Substitutions in a nanobody against a MerR family transcriptional regulator

The target was a MerR family transcriptional regulator: MEYSIGQAAEATGMTAPTLRYYENEGLLTARRHPSGRRYYSDDDLLWLQFIHHMRSTDMPVADLSRYVSLRRRGVEGAEGELLEIMRKHERHLTEKLAHYQTNLDLVRHKISMYEDQLKGRDADLFELYKECRCDDKAGVPGESPQCGSDSADVSSRDAQLLQTGESRGSSAL

The starting binder was a nanobody, numbered sequentially along its chain: QLQLVESGGGLVQAGGSMRLSCAASRNFGFFGVGWHRQAPGKQRELVAKILNKLTVYADSVKGRFTISRDNTKNTVYLQMNSLKVEDTAVYYCAARAEGEEQIYWGQGTQVTVSS

Structure prediction before any mutation:
Amino acid sequence: MEYSIGQAAEATGMTAPTLRYYENEGLLTARRHPSGRRYYSDDDLLWLQFIHHMRSTDMPVADLSRYVSLRRRGVEGAEGELLEIMRKHERHLTEKLAHYQTNLDLVRHKISMYEDQLKGRDADLFELYKECRCDDKAGVPGESPQCGSDSADVSSRDAQLLQTGESRGSSAL
Amino acid sequence: QLQLVESGGGLVQAGGSMRLSCAASRNFGFFGVGWHRQAPGKQRELVAKILNKLTVYADSVKGRFTISRDNTKNTVYLQMNSLKVEDTAVYYCAARAEGEEQIYWGQGTQVTVSS
């Protein structure tokens, strides 16, 4: 199957200038009809896809050019250098993935927090209705009923989930 | 090693539709993937292939079959519409990476189109 430069650009999501740049950098060897027109094979499109993946993840052009050059001459005798190039990029990609994963976890934490705050707002309205019964659980020495009294340690209250507050828990330090 | 498993084959009446799936053992988004078929007594032939966003079809299936890829599921599909008795074959998924001579093949799934 033969493809024009425009078809190759569309298939790979690259621009024709980017394909020409890659050719000039030695990352791709353009094939030509006797007329002089460029054409690309199926394998050339797979190579372009590989090159694009490496470049979009910041593999240096020099490293990629060396890699492609060695692969095209055959791997015999070059396996060590090919492996070193790929291990360098593997380390780079691993660091980027860890960074993105940390950021995703942060975003998910914030989402969970806001979901809980919205549910807590609804639960707080319900608890305010129930609060007419006061916080009368005196699990601690000397605590008196605290329905709005000065001993509004009211917050000593009831199961960790029922207590409103880390701050009450914190004050129990 | 990449392992490919086809599914979705079976018996269907002419004019009907069927979707084949090719699931990979790992991410194969950088592979070119093709569907091939082999009818009894015939050689295996390309039906459709997908190279990134480019799709290519055999003339005998153009307008009836659609290849698509879902990289989040490591799966390539062949939607087959307006099926004909001559579409009866074992359908194989194949994948190849850049500059490699190795082609990874699935075991095949039988498609039988009855009149």

All structures and effects on binding were computed with a model, not measured.

The first design combined N52->V and E98->I. Binder N52 had touched target A11 and hydrogen-bonded to its backbone, while binder E98 lay against target F50. The pair pushed predicted binding downward, so the starting nanobody remained the template. V52 met target Q49, and I98 contacted target L46, Q49 and F50. The added nonpolar contact may not have repaid the lost hydrogen bond.

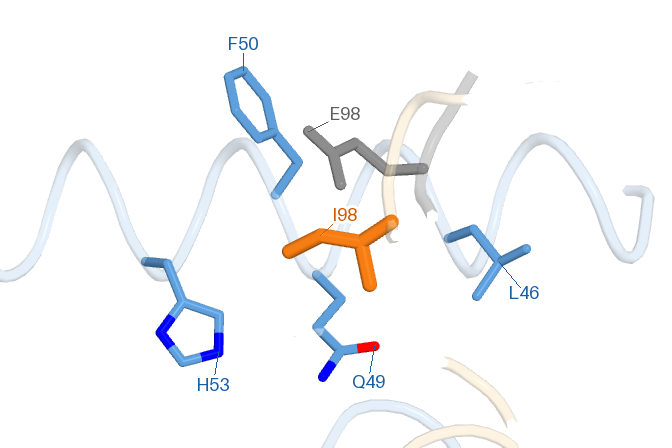
E98->I near target L46, Q49, F50 and H53, with the old binder overlaid on the new pose (old side chain gray, new orange, target residues blue). In every panel, a dashed line is a polar contact in that particular model; the discussion ignores those that don't recur across predictions.

A97->D and G99->Y changed CDR3 residues that had only grazed the target, the former at L46 and the latter at W47 and R71. This variant was predicted to perform worse than the template. It could not be placed reliably, so no contacts explained the decline.

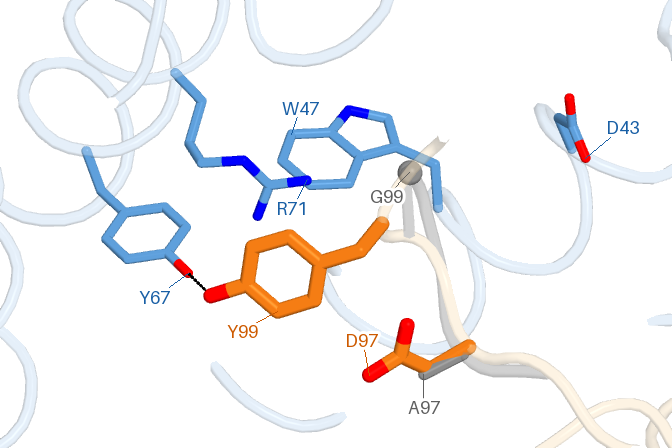
G99->Y and A97->D with target D43, W47, Y67 and R71.

G32->Y and K49->R replaced a glycine at the edge of target L46 and a lysine salt-bridged to target D42. Computed binding held about steady, and the template was kept. Y32 rested against target D42 and L46, while R49 preserved the salt bridge and hydrogen-bonded to target Y3. Binder N52 also gained a hydrogen bond to target Q49, but the extra contacts brought no evident advantage.

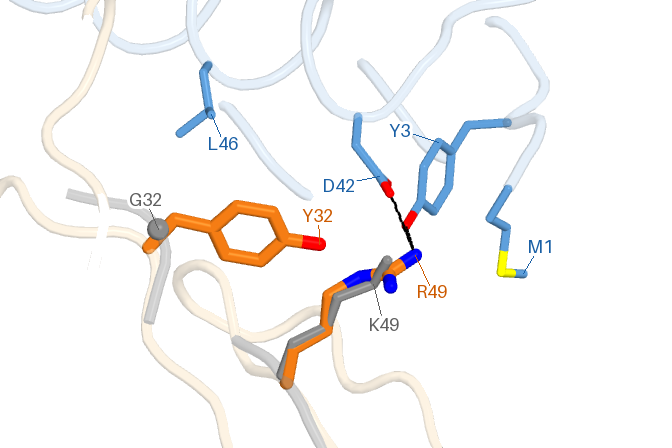
K49->R and G32->Y with target M1, Y3, D42 and L46.

The same two residues were next changed by G32->E and K49->W. By the model's reckoning, this was a far weaker binder than the template. Its pose was uncertain, but removing a positive charge and adding a negative one near target D42 was plausibly unfavorable.

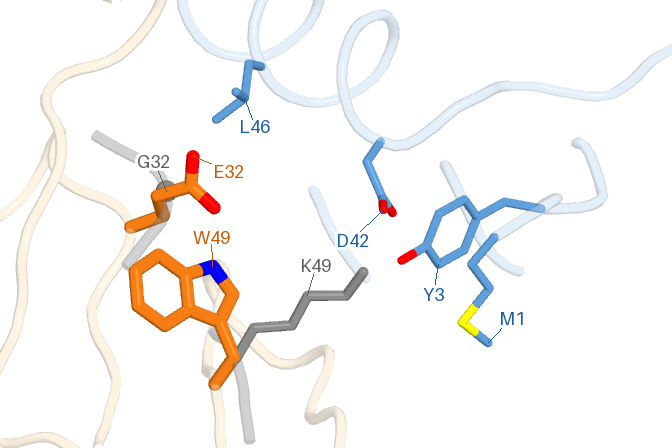
K49->W and G32->E with target M1, Y3, D42 and L46.

L51->D altered a leucine loosely surrounded by target Y3, A11, D42, L45, L46 and Q49, and E98->D shortened the side chain touching target F50. The binder bearing both fell far below the template in the prediction. No dependable pose emerged, though a carboxylate at position 51 would probably be ill suited to the target's nearby leucines and aspartate.

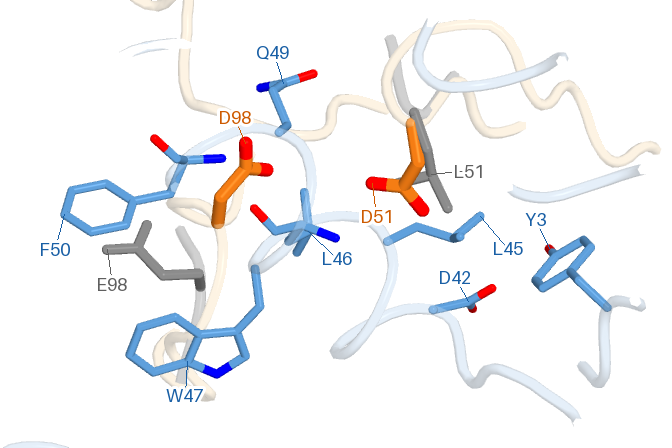
E98->D and L51->D, overlaid on the earlier design's pose, with target Y3, D42, L45, L46, W47, Q49 and F50.

K53->S was paired with R96->K. Binder K53 had scarcely reached target E10 and A11, while R96 formed a salt bridge with target D43 and leaned on L46. The computed verdict was beneficial, and this design became the template. S53 hydrogen-bonded to the backbone of target E10 and A11, including a backbone-to-backbone bond with A11, and K96 kept the salt bridge. The smaller serine may have let CDR2 approach the target helix, although neither substitution was tested alone.

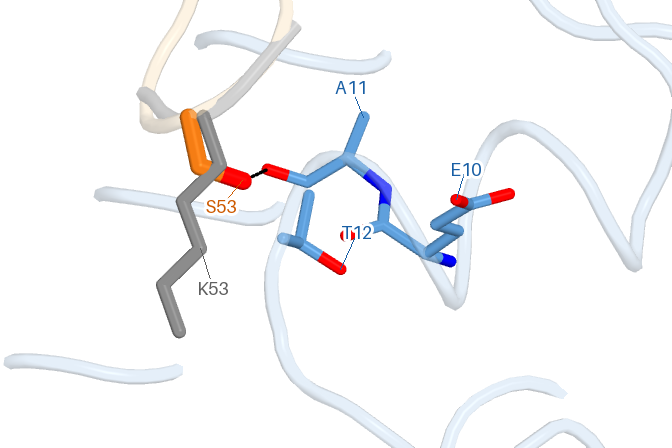
K53->S with target E10, A11 and T12.

F30->G and L51->V trimmed two hydrophobic side chains. In the new template, F30 lightly brushed target L46, Q49 and H53, and L51 sat against target D42, L45 and L46. The substitutions moved predicted binding downward. V51 kept the same partners, but G30 only skimmed target L46, and binder G29 lost its backbone hydrogen bond to target Q49. A more flexible CDR1 may have been responsible.

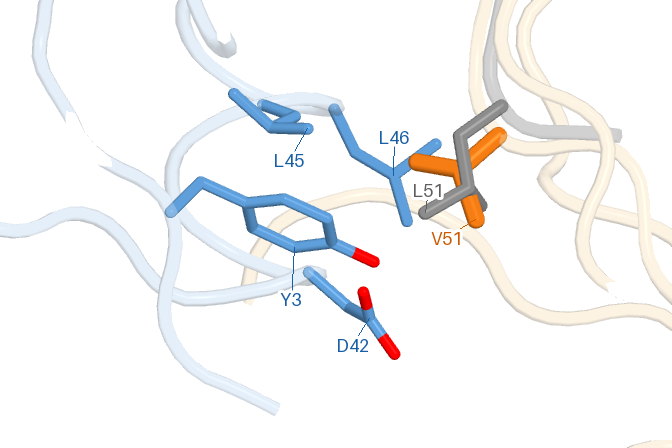
L51->V with target Y3, D42, L45 and L46.

G29->H and G99->D replaced glycines that made backbone hydrogen bonds to target Q49 and D43, respectively. The variant performed far worse than the template in the model. H29 found no stable partner. D99 formed a salt bridge and a backbone hydrogen bond with target R71, while binder E98 lost its own backbone bond to that arginine. The new charge pair apparently did not offset the lost bonds.

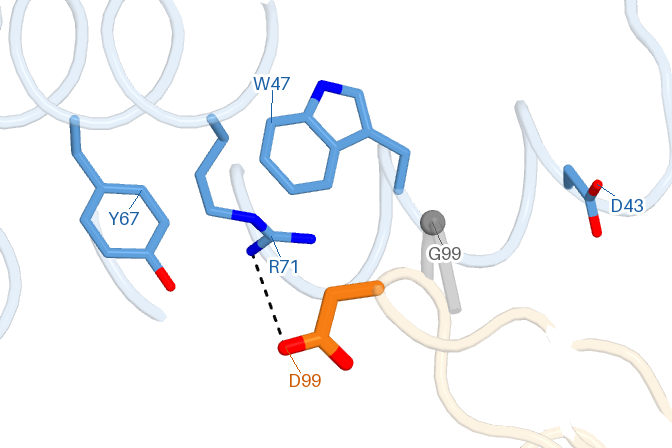
G99->D, made alongside G29->H, with target D43, W47, Y67 and R71.

A related design changed the same glycines by G29->N and G99->D. Here, predicted binding deteriorated relative to the template. N29 made no lasting contact, D99 lay against target W47 and salt-bridged to R71, and binder E98 again lost its backbone bond. Since the two designs differed only at position 29, the smaller decline suggested that asparagine was less disruptive there than histidine.

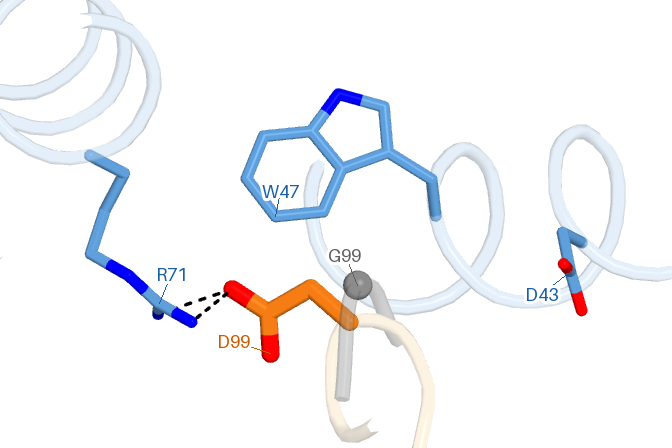
G99->D, made alongside G29->N, with target D43, W47 and R71.

K49->N and L54->I changed the lysine paired with target D42 and a leucine resting on target Y3 and A11. The model rated this a far weaker binder than the template and gave it no reliable pose. Loss of the positive charge was a likely contributor, consistent with the earlier tryptophan and arginine variants, but the branching of I54 could also have mattered.

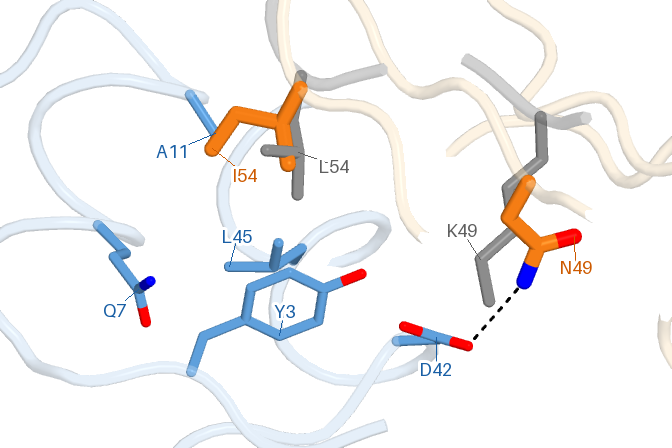
L54->I and K49->N with target Y3, Q7, A11, D42 and L45.

G32->L and A97->G altered two small residues in marginal contact with target L46, with binder A97 also near target D43. The binder bearing them was predicted to outperform the template, and both were carried forward. L32 settled against target D42 and L46, while G97 remained peripheral. Binder K49 gained a hydrogen bond to target Y3, and binder L51 and L54 reached target A11 and Q7, respectively. In exchange, binder G29 lost its bond to target Q49, N52 its packing there, and L51 its packing against target D42. Leucine may have filled space beside target L46 while glycine let CDR3 adjust, but their contributions were not separated.

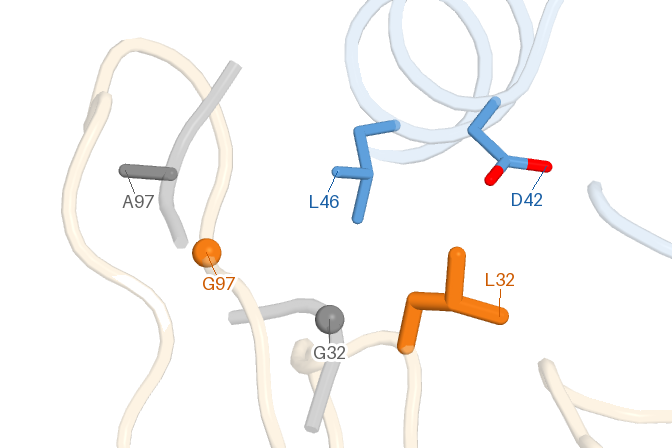
G32->L and A97->G with target D42 and L46.

N52->T and E98->W were made in this template, where N52 bonded to the backbone of target A11, and E98 lay across target L46 and W47 and salt-bridged to R71. The pair was computed to be strongly detrimental. T52 kept the backbone bond and added a hydrogen bond to target Q49, while W98 contacted target L46, F50 and Y67. Binder S53 and K96 also gained contacts. However, the salt bridge disappeared, as did a backbone bond from binder F30 to target Q49, and these losses probably outweighed the gains.

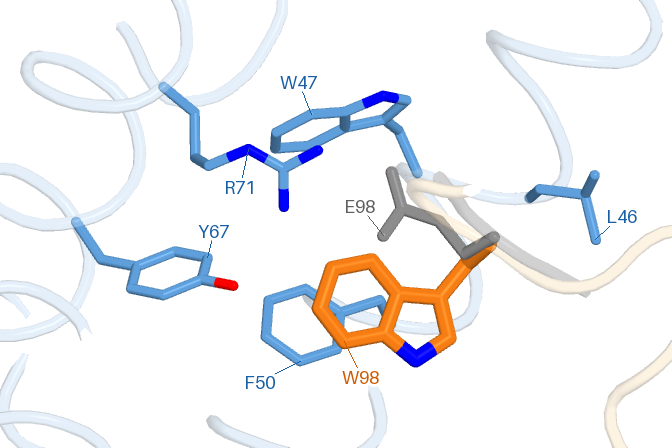
E98->W with target L46, W47, F50, Y67 and R71.

L54->N and K96->L replaced the leucine covering target Y3, Q7, E10 and A11 and the lysine paired with target D43. Together they drove predicted binding sharply downward. N54 touched only target A11, L96 met target L46 without a salt bridge, and binder L51 and N52 lost their packing against target A11. Both the reduced CDR2 packing and the missing charge were plausible causes.

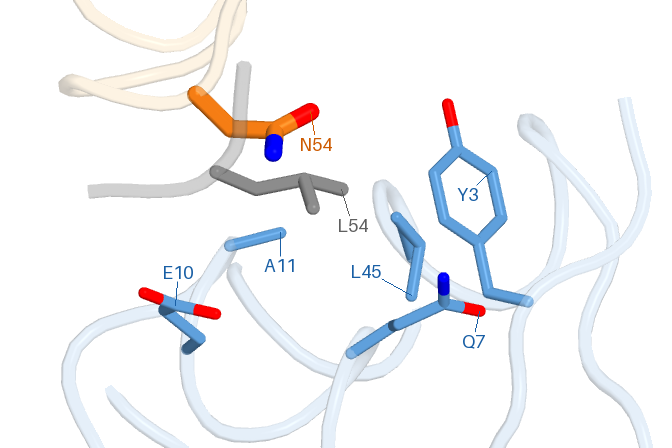
L54->N with target Y3, Q7, E10, A11 and L45.

L54->Q changed that leucine again, alongside F30->H. Binder F30 had lain against target Q49 and H53, with a backbone hydrogen bond to Q49. The variant was expected to perform worse than the template. The pose shifted, with H30 keeping only the backbone bond and Q54 only target A11. Binder K49 lost its bond to target Y3, and binder L51 and N52 their packing against target A11. The more polar replacements seemed to cover these surfaces less well.

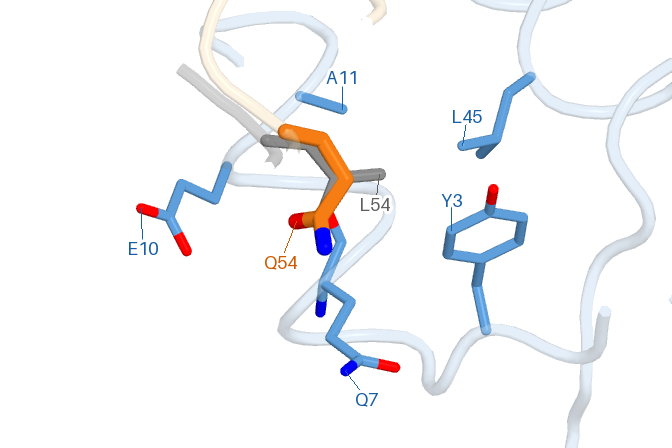
L54->Q with target Y3, Q7, E10, A11 and L45.

G29->L and S53->G replaced a glycine now only faintly touching target Q49 and a serine bonded backbone to backbone with target E10. Modelled binding deteriorated. Neither new residue held a steady contact. Binder E98 gained contacts with target F50 and R71, but L51 lost target A11 and L54 lost target Q7 and E10, suggesting that CDR2 had loosened from the helix.

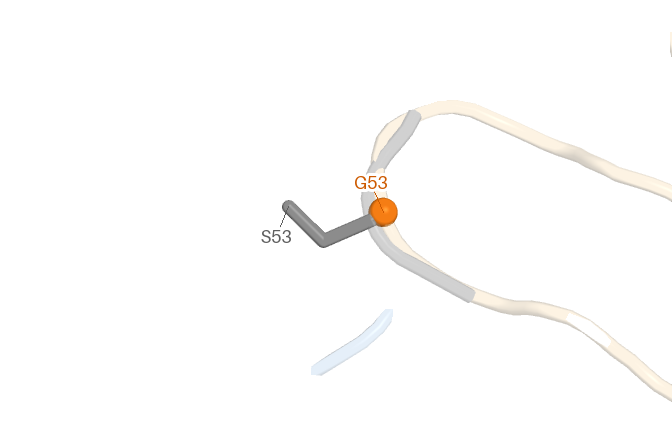
S53->G, with the old binder overlaid on the new pose and no target residue near enough to draw.

The best design carried G32->L, K53->S, R96->K and A97->G. It was predicted to bind far better than the starting nanobody, with moderate confidence in its interface. Its sequence was: QLQLVESGGGLVQAGGSMRLSCAASRNFGFFLVGWHRQAPGKQRELVAKILNSLTVYADSVKGRFTISRDNTKNTVYLQMNSLKVEDTAVYYCAAKGEGEEQIYWGQGTQVTVSS

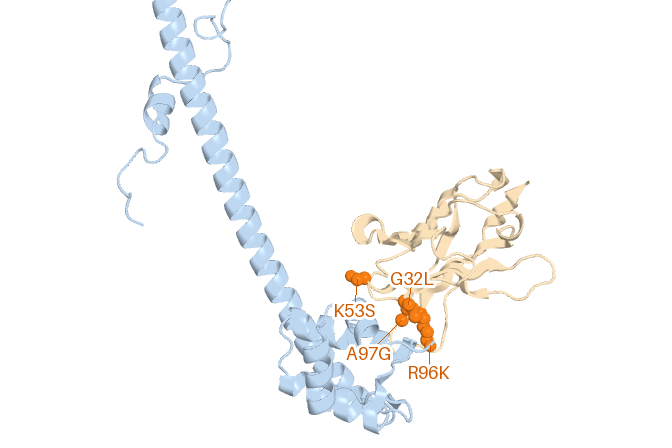
The final complex, with the target pale blue, the binder pale orange and side chains that differ from the start as orange spheres.

Overall, the predictions favored a binder with charge pairs around a nonpolar center, although paired substitutions left individual roles inferred. The preferred charges were positive at binder positions 49 and 96, facing target D42 and D43, with glutamate at 98 facing target R71. Binder leucines 32, 51 and 54 covered target Y3, A11, L45 and L46, and binder F30 covered target Q49 and H53. Small polar residues at binder 52 and 53 bonded to the target backbone at A11 and E10, and glycine was favored at binder 29, 97 and 99. The predictions argued against removing the salt bridges, placing acidic residues near target D42, making binder position 54 polar, or giving up polar bonds for hydrophobic bulk.